Reading an interface on acylphosphatase, one nanobody swap at a time

Acylphosphatase is a small enzyme that splits acyl phosphate bonds. The binder here is a nanobody of 114 residues, and both chains are numbered sequentially from their first residue, so the numbers don't follow antibody schemes.

Target, acylphosphatase: MQTLSYRIIVTGRVQQVGFRFFTQQKAVELEITGSVQNLPNGDVMIIAYGAEKNMLQFINLLQKGPSRSLVTNIDLQEIPFEALKSFRIVRL

Binder, starting design: QVQLVESGGGLVQAGGSLRLSCAASGSIENYLLMGWYRQAPGKQRELVAAIDRSGTINYADSVKGRFTLSRDNAKNTVYLQMNSLKPEDTAVYYCNVLRRRTYWGQGTQVTVSS

In silico complex, binder last:
Amino acid sequence: MQTLSYRIIVTGRVQQVGFRFFTQQKAVELEITGSVQNLPNGDVMIIAYGAEKNMLQFINLLQKGPSRSLVTNIDLQEIPFEALKSFRIVRL
Amino acid sequence: QVQLVESGGGLVQAGGSLRLSCAASGSIENYLLMGWYRQAPGKQRELVAAIDRSGTINYADSVKGRFTLSRDNAKNTVYLQMNSLKPEDTAVYYCNVLRRRTYWGQGTQVTVSS
């Protein structure tokens, strides 16, 4: 069993379209822990930990996004694992 | 960088078949996901089919039983065989791969006439 740990940057029309709520909903469904937040440059940043199969499905759902969004790019960077209990929306 | 070369789109009558190809640079065994999305005019881009590194294939419900995704590791290529095509399958089809970052092909038009 392998756990994947990523920082994910989502680019496109992804703010003010319900993306963070969509992300949290899908993360809970797939037992992904971490967080999602809007970045000042218009991107969305996601910290995600989860089992490989669920993580791959999660990433597929992020590429689709909610109906009002348009995702034009997703970048991943592997990060050190951190044990978290939930998936939360971060507001700065 | 990842280079993607898509081919196989076109115009076909309902009930017909097309085969899309996407050749990727580098070894595709290292990609986390490879697959196809589509976007019809005025609609959101949606997953059609994707294969993960473990070999598991996910299909959209609307294409199950009609479309088959396969890959050829020796040619670094994924294929989408589209059978029993319907007018609602009309869309631009995009190859999509994920390694450390996501890469999208330029898109290839599939048009299904009634």
């Amino acid at each position: 069993m392998q756990t994947l740990s990523y920082r994910i940057i989502v680019t496109g029309r992804v703010q003010q379209v319900g993306f963070r709520f969509f992300t949290q909903q899908k993360a809970v469904e797939l037992e992904i822990t971490g967080s999602v937040q809007n970045l000042p440059n218009g991107d969305v940043m996601i910290i995600a930990y989860g089992a490989e199969k669920n993580m791959l499905q999660f990433i597929n759902l992020l590429q689709k996004g909610p109906s009002r969004s348009l995702v034009t790019n997703i970048d991943l960077q592997e990060i050190p694992f951190e044990a978290l209990k939930s998936f939360r929306i971060v507001r700065l | 960088q990842v280079q993607l070369v898509e081919s196989g789109g076109g115009l076909v009558q309902a009930g017909g078949s097309l085969r899309l190809s996407c050749a990727a640079s580098g070894s595709i065994e290292n990609y986390l996901l490879m697959g196809w999305y589509r976007q019809a005019p005025g609609k959101q881009r949606e997953l059609v089919a994707a294969i993960d590194r473990s070999g598991t294939i996910n299909y959209a419900d609307s294409v199950k039983g009609r479309f088959t995704l396969s890959r050829d590791n020796a040619k670094n290529t994924v294929y989408l065989q589209m059978n029993s095509l319907k007018p609602e399958d009309t869309a631009v089809y995009y190859c999509n791969v994920l390694r450390r970052r996501t890469y999208w092909g330029q898109g290839t038009q599939v048009t299904v006439s009634s």

The structures and the binding outcomes below all come from computation on predicted interfaces; nobody has measured either one.

In the starting model, the nanobody sits across a helix and a neighbouring strand of the target. Its first loop, CDR1, places Leu32 on the target's Tyr6, Leu56 and Leu76, and Leu33 on Ile59 and Asn60. In CDR2, Asp52 rests on the target's Leu56 and Arg53 forms a salt bridge with Glu52. CDR3 runs along the strand: Leu98 packs on Leu76, Arg101 pairs with Asp75, and Arg100 and Thr102 form backbone hydrogen bonds with Leu76 and Ile74. Tyr37, from the framework, and Asn96, from CDR3, both hydrogen-bond to the target's Gln63.

Each variant below changes the running best, which at first is the starting design.

1. What happens with Asp52→Gly in CDR2 plus Arg101→Ser in CDR3? Prediction: the variant is predicted to bind more weakly, so the starting design stays the running best. Asp52 had rested on the target's Leu56, and Arg101 had paired with Asp75. Neither replacement is placed dependably in the model. A likely reason is that Ser has no charge to offer Asp75, though the pair can't be separated.

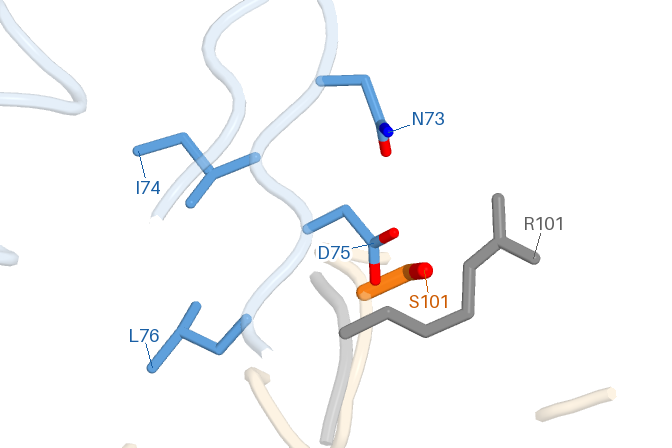
Arg101→Ser in close-up, with the old side chain in gray, the new one in orange and the target's Asn73, Ile74, Asp75 and Leu76 in blue. Throughout, dashed lines are the polar contacts of just the one model drawn; the text counts only contacts that most of the models share.

2. Does a large aromatic ring help at the start of CDR2, with Ala50→Trp? Prediction: this variant is predicted to bind about as tightly as the running best, and it isn't carried forward. Ala50 only grazes the target's Asn60, while Trp50 packs against it. Asn60 is polar, which may be why a broad, mostly apolar ring gains little there.

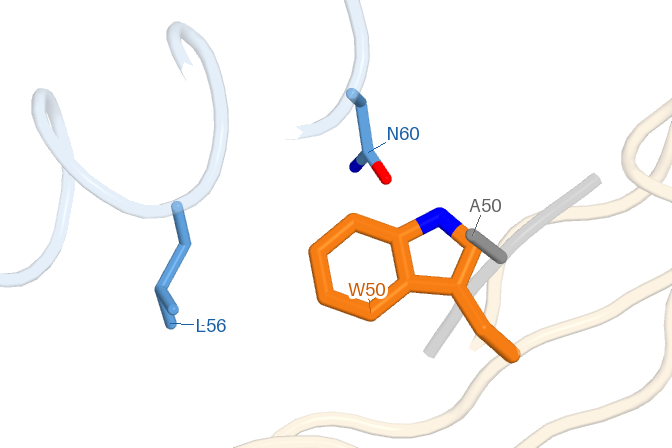
Ala50→Trp in close-up, beside the target's Leu56 and Asn60.

3. Can CDR1 trade one apolar side chain for another, with Leu32→Met? Prediction: binding is predicted to be essentially unchanged, and the running best stays as it was. Leu32 touches the target's Tyr6, Leu56 and Leu76; Met32 keeps the first two and loses Leu76. Both side chains are apolar and similar in size, which probably explains the small effect.

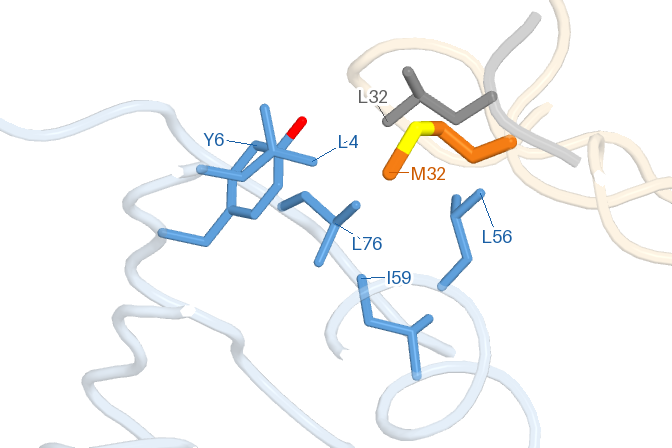
Leu32→Met in close-up, with the target's Leu4, Tyr6, Leu56, Ile59 and Leu76.

4. How does the interface take two rings at once, Leu33→Phe in CDR1 plus Asp52→His in CDR2? Prediction: the variant is predicted to bind more weakly and is set aside. Leu33 had packed on the target's Ile59 and Asn60, and Asp52 on Leu56. The model settles on no reliable position for either ring. Both new side chains are bulkier than the old ones, so crowding is a fair guess, but the two swaps were only tried together.

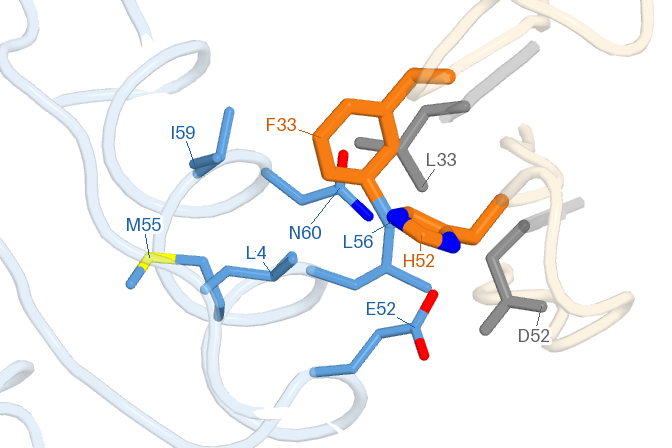
Leu33→Phe and Asp52→His in close-up, near the target's Leu4, Glu52, Met55, Leu56, Ile59 and Asn60.

5. What do three conservative changes add up to: Leu32→Phe in CDR1, Arg53→Lys in CDR2 and Thr102→Ser in CDR3? Prediction: the variant is predicted to bind about equally tightly, so the running best doesn't change. Phe32 keeps all of Leu32's contacts and adds the target's Leu4 and Ile59. Lys53 keeps the salt bridge to Glu52 and also packs on Leu56. Ser102 still hydrogen-bonds to the backbone of Ile74, but gives up its packing there. The swaps largely preserve charge and polarity, which fits the flat result.

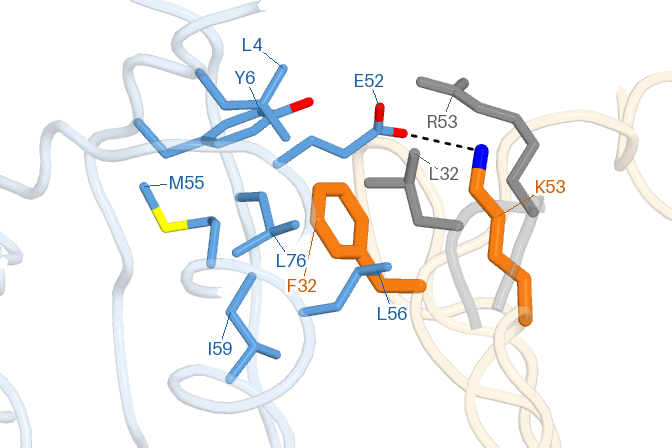
Leu32→Phe and Arg53→Lys in close-up, with the target's Leu4, Tyr6, Glu52, Met55, Leu56, Ile59 and Leu76.

6. What if the charges are rearranged, with Leu33→Asp in CDR1, Arg53→Gln in CDR2 and Arg101→Gln in CDR3? Prediction: this variant is predicted to bind far more weakly, and the running best stands. In the running best, Leu33 packs on the target's Ile59 and Asn60, while the two arginines pair with Glu52 and Asp75. None of the three new side chains has a trustworthy placement. Removing two positive charges that face acids is a plausible cause, but Asp33 is also a poor match for Ile59, and the shares can't be divided.

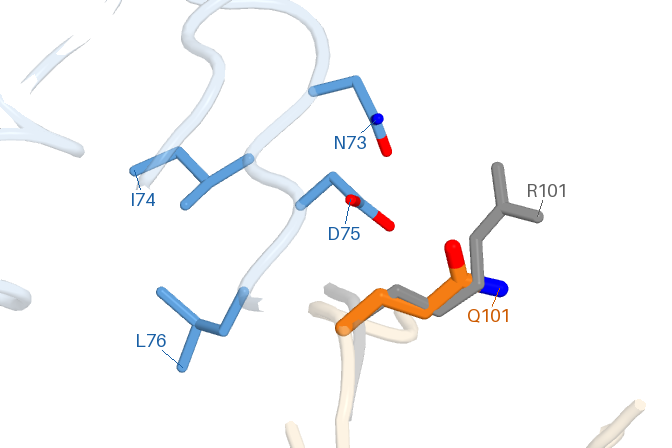
Arg101→Gln in close-up, beside the target's Asn73, Ile74, Asp75 and Leu76.

7. Can CDR3 carry an acid, with Leu98→Glu alongside Arg53→Lys in CDR2? Prediction: the variant is predicted to bind far more weakly and is dropped. Leu98 had packed on the target's Leu76, and Arg53 had bridged to Glu52; the model is unsure where either replacement goes. Lys53 was tolerated in variant 5, so suspicion falls on Glu98, whose charge suits a leucine badly. That is an inference, since Glu98 was never tried alone.

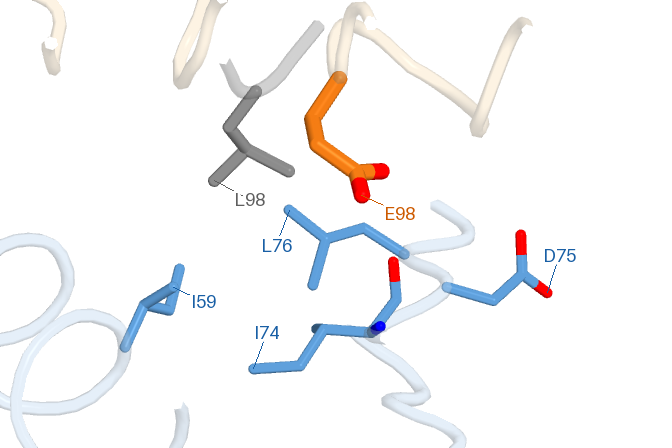
Leu98→Glu in close-up, with the target's Ile59, Ile74, Asp75 and Leu76.

8. What does an apolar side chain do near the tip of CDR2, with Ser54→Leu? Prediction: this variant is predicted to bind far more tightly and becomes the running best. Ser54 has no steady contact with the target, whereas Leu54 packs on Glu52, Lys53 and Leu56. Elsewhere, Arg100 gains a salt bridge with Asp75. As a single swap, the gain belongs to Leu54, probably because it brings apolar surface to the helix.

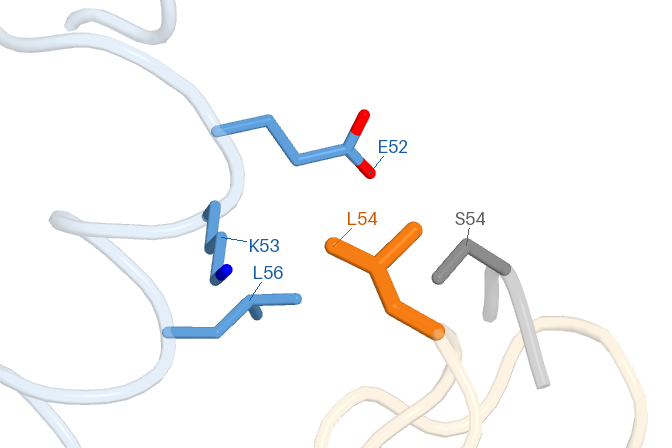
Ser54→Leu in close-up, against the target's Glu52, Lys53 and Leu56.

9. How much depends on side-chain shape in CDR1 and length in CDR3, with Leu33→Ile plus Arg100→Gly? Prediction: the variant is predicted to bind more weakly, so the Leu54 design remains the running best. Ile33 keeps Leu33's contacts with the target's Ile59 and Asn60. Gly100 keeps the backbone pairing with Leu76 but loses Arg100's salt bridge to Asp75. That lost charge pair is the likelier cause, although the swaps were not separated.

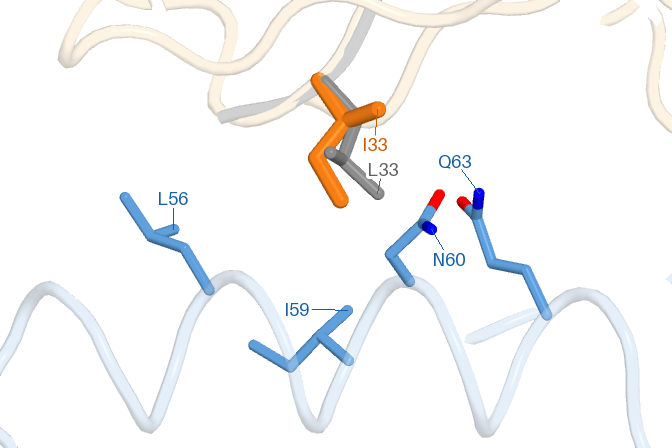
Leu33→Ile in close-up, near the target's Leu56, Ile59, Asn60 and Gln63.

10. Can CDR2 gain by moving its acid, with Asp52→Thr plus Asn58→Asp? Prediction: the variant is predicted to bind more tightly and becomes the new running best. Thr52 still packs on the target's Leu56. Asn58 had only brushed Asn60; Asp58 hydrogen-bonds to it and forms a salt bridge with Lys64. Thr102 also gains a backbone hydrogen bond to Asn73, while Leu98 loses its packing on Leu76. The new pairing of opposite charges probably helps, but the credit belongs to both swaps.

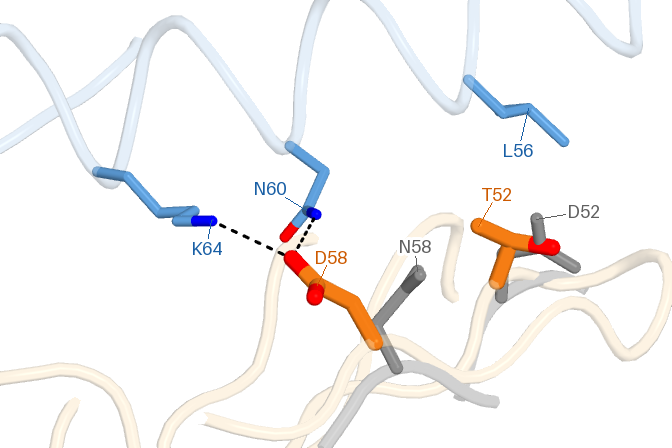
Asn58→Asp and Asp52→Thr in close-up, with the target's Leu56, Asn60 and Lys64.

11. What comes of three leucines, one in each CDR: Met34→Leu, Thr56→Leu and Arg99→Leu? Prediction: the variant is predicted to bind more tightly, and all three swaps carry forward. Residue 34 has no steady target contact before or after, and residue 99 merely skims Leu76 in both cases. The visible change is at 56, where Thr grazed the target's Lys53 and Gln57 and Leu packs on them. Extra apolar surface there may explain the gain, though no variant isolates it.

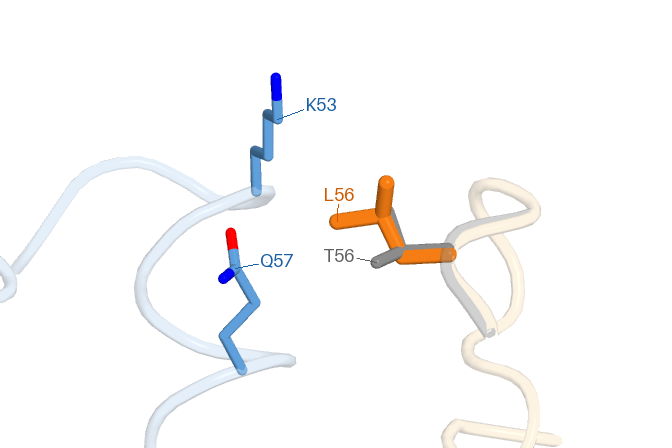
Thr56→Leu in close-up, beside the target's Lys53 and Gln57.

12. Does the exact shape matter in Leu56→Ile, taken with Asn96→Thr in CDR3? Prediction: binding is predicted to hold level, and the running best is kept. Ile56 packs on the target's Lys53 and Gln57 as Leu56 did, and Thr96 keeps the hydrogen bond to Gln63. Tyr37 loses its own bond to Gln63 without a visible penalty overall. Like has replaced like in size and polarity, which suits the result.

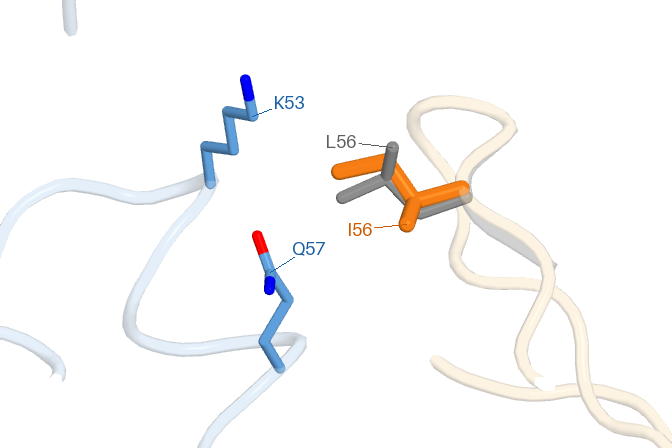
Leu56→Ile in close-up, with the target's Lys53 and Gln57.

13. Is the long, charged side chain needed in CDR3, or will Arg100→Ser do? Prediction: this variant is predicted to bind about as well, and the running best is unchanged. In the current model, Arg100 no longer pairs with Asp75; what remains is its backbone bonding with the target's Leu76, and Ser100 keeps that. With no side-chain contact to lose, a flat result makes sense.

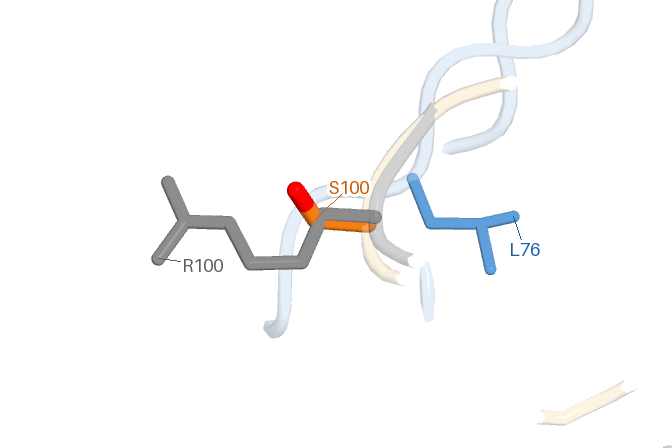
Arg100→Ser in close-up, next to the target's Leu76.

14. What does removing a hydroxyl from CDR1 do, with Tyr31→Phe? Prediction: no real change in binding is predicted, and the swap isn't kept. Neither Tyr31 nor Phe31 holds a steady contact with the target, so the hydroxyl probably has no partner there to lose.

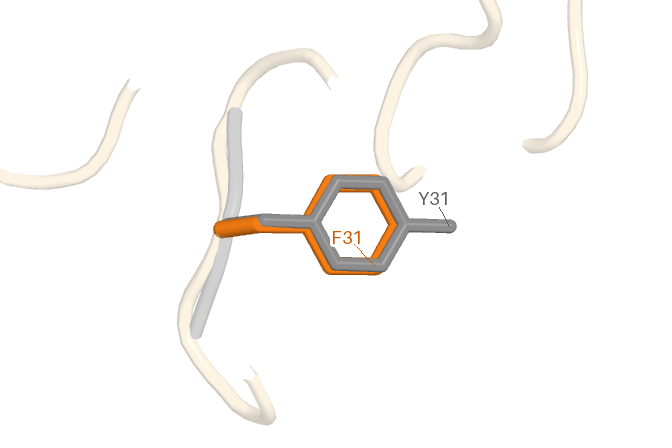
Tyr31→Phe in close-up, where no target residue lies close enough to be drawn.

15. Can CDR2 hold two aromatic rings, with Leu54→Phe plus Asp58→Tyr? Prediction: the variant is predicted to bind far more weakly and goes no further. Leu54 had packed on the target's Glu52, Lys53 and Leu56, while Asp58 had bonded to Asn60 and paired with Lys64. Neither ring finds a dependable position. Tyr cannot replace Asp58's negative charge, a likely part of the loss, but Phe54 may share the blame.

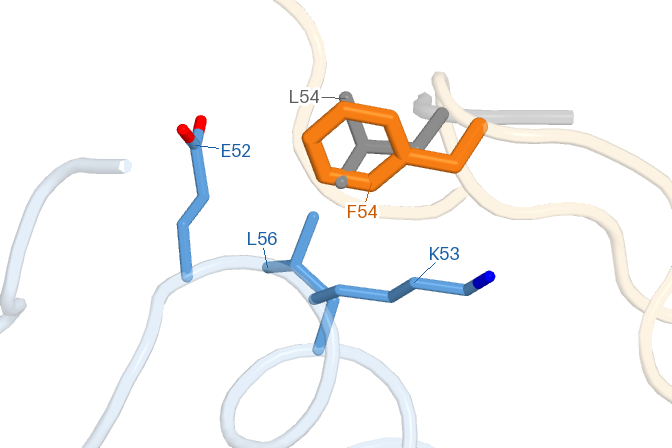
Leu54→Phe in close-up, with the target's Glu52, Lys53 and Leu56.

16. What follows from Leu33→Tyr in CDR1, Thr52→Glu in CDR2 and Arg100→Tyr in CDR3? Prediction: the variant is predicted to bind far more weakly, and the running best survives. Tyr33 swaps the target's Ile59 for Leu56, gaining a hydrogen bond to its backbone. Glu52 still rests on the target's Leu56, and Tyr100 keeps its backbone bonding. Yet Tyr37 and Asn96 both lose their bonds to Gln63, and the binder's Leu56 leaves Gln57. Setting a charge against a leucine may contribute, but the contacts don't settle which swap does the damage.

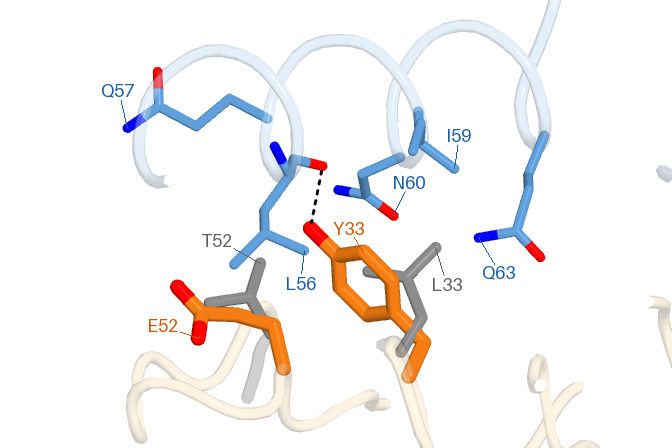
Leu33→Tyr and Thr52→Glu in close-up, near the target's Leu56, Gln57, Ile59, Asn60 and Gln63.

The overall best is therefore the design from variant 11, with Met34→Leu, Asp52→Thr, Ser54→Leu, Thr56→Leu, Asn58→Asp and Arg99→Leu. It is predicted to bind far more tightly than the starting design.

Final design: QVQLVESGGGLVQAGGSLRLSCAASGSIENYLLLGWYRQAPGKQRELVAAITRLGLIDYADSVKGRFTLSRDNAKNTVYLQMNSLKPEDTAVYYCNVLLRRTYWGQGTQVTVSS

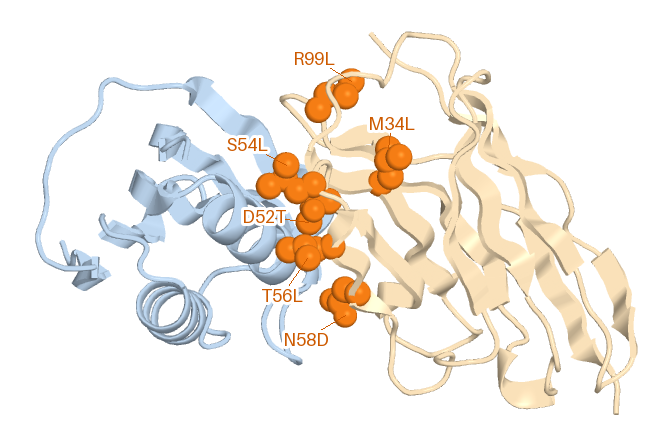
The whole final complex, with the target in pale blue, the binder in pale orange and the side chains that differ from the start as orange spheres.

What this target wants from a binder

The predictions favor a CDR2 that lays apolar side chains along the target's helix. Leu at 54 has the clearest support, since it was tested alone. At 56, Leu or Ile seems to suit Lys53 and Gln57. Position 52 appears to want something small and neutral such as Thr; Gly, His and Glu there all came in weaker variants, always with other swaps. Asp at 58 looks valuable opposite Lys64, and an aromatic there is best avoided.

In CDR1, an apolar residue serves at 32, where Leu, Met and Phe fared alike. Leu is the safest choice at 33: Phe, Asp, Ile and Tyr all appeared in weaker variants, though never alone.

In CDR3, keep 98 apolar and avoid an acid. Asn or Thr at 96 can reach Gln63. The backbone pairing of 100 and 102 with the strand recurs in the models, and the side chain at 100 matters little once it has no salt bridge to lose. Positive charge at 53 and 101 suited the starting design, facing Glu52 and Asp75, but neither contact stands out in the final model, so their value there remains open.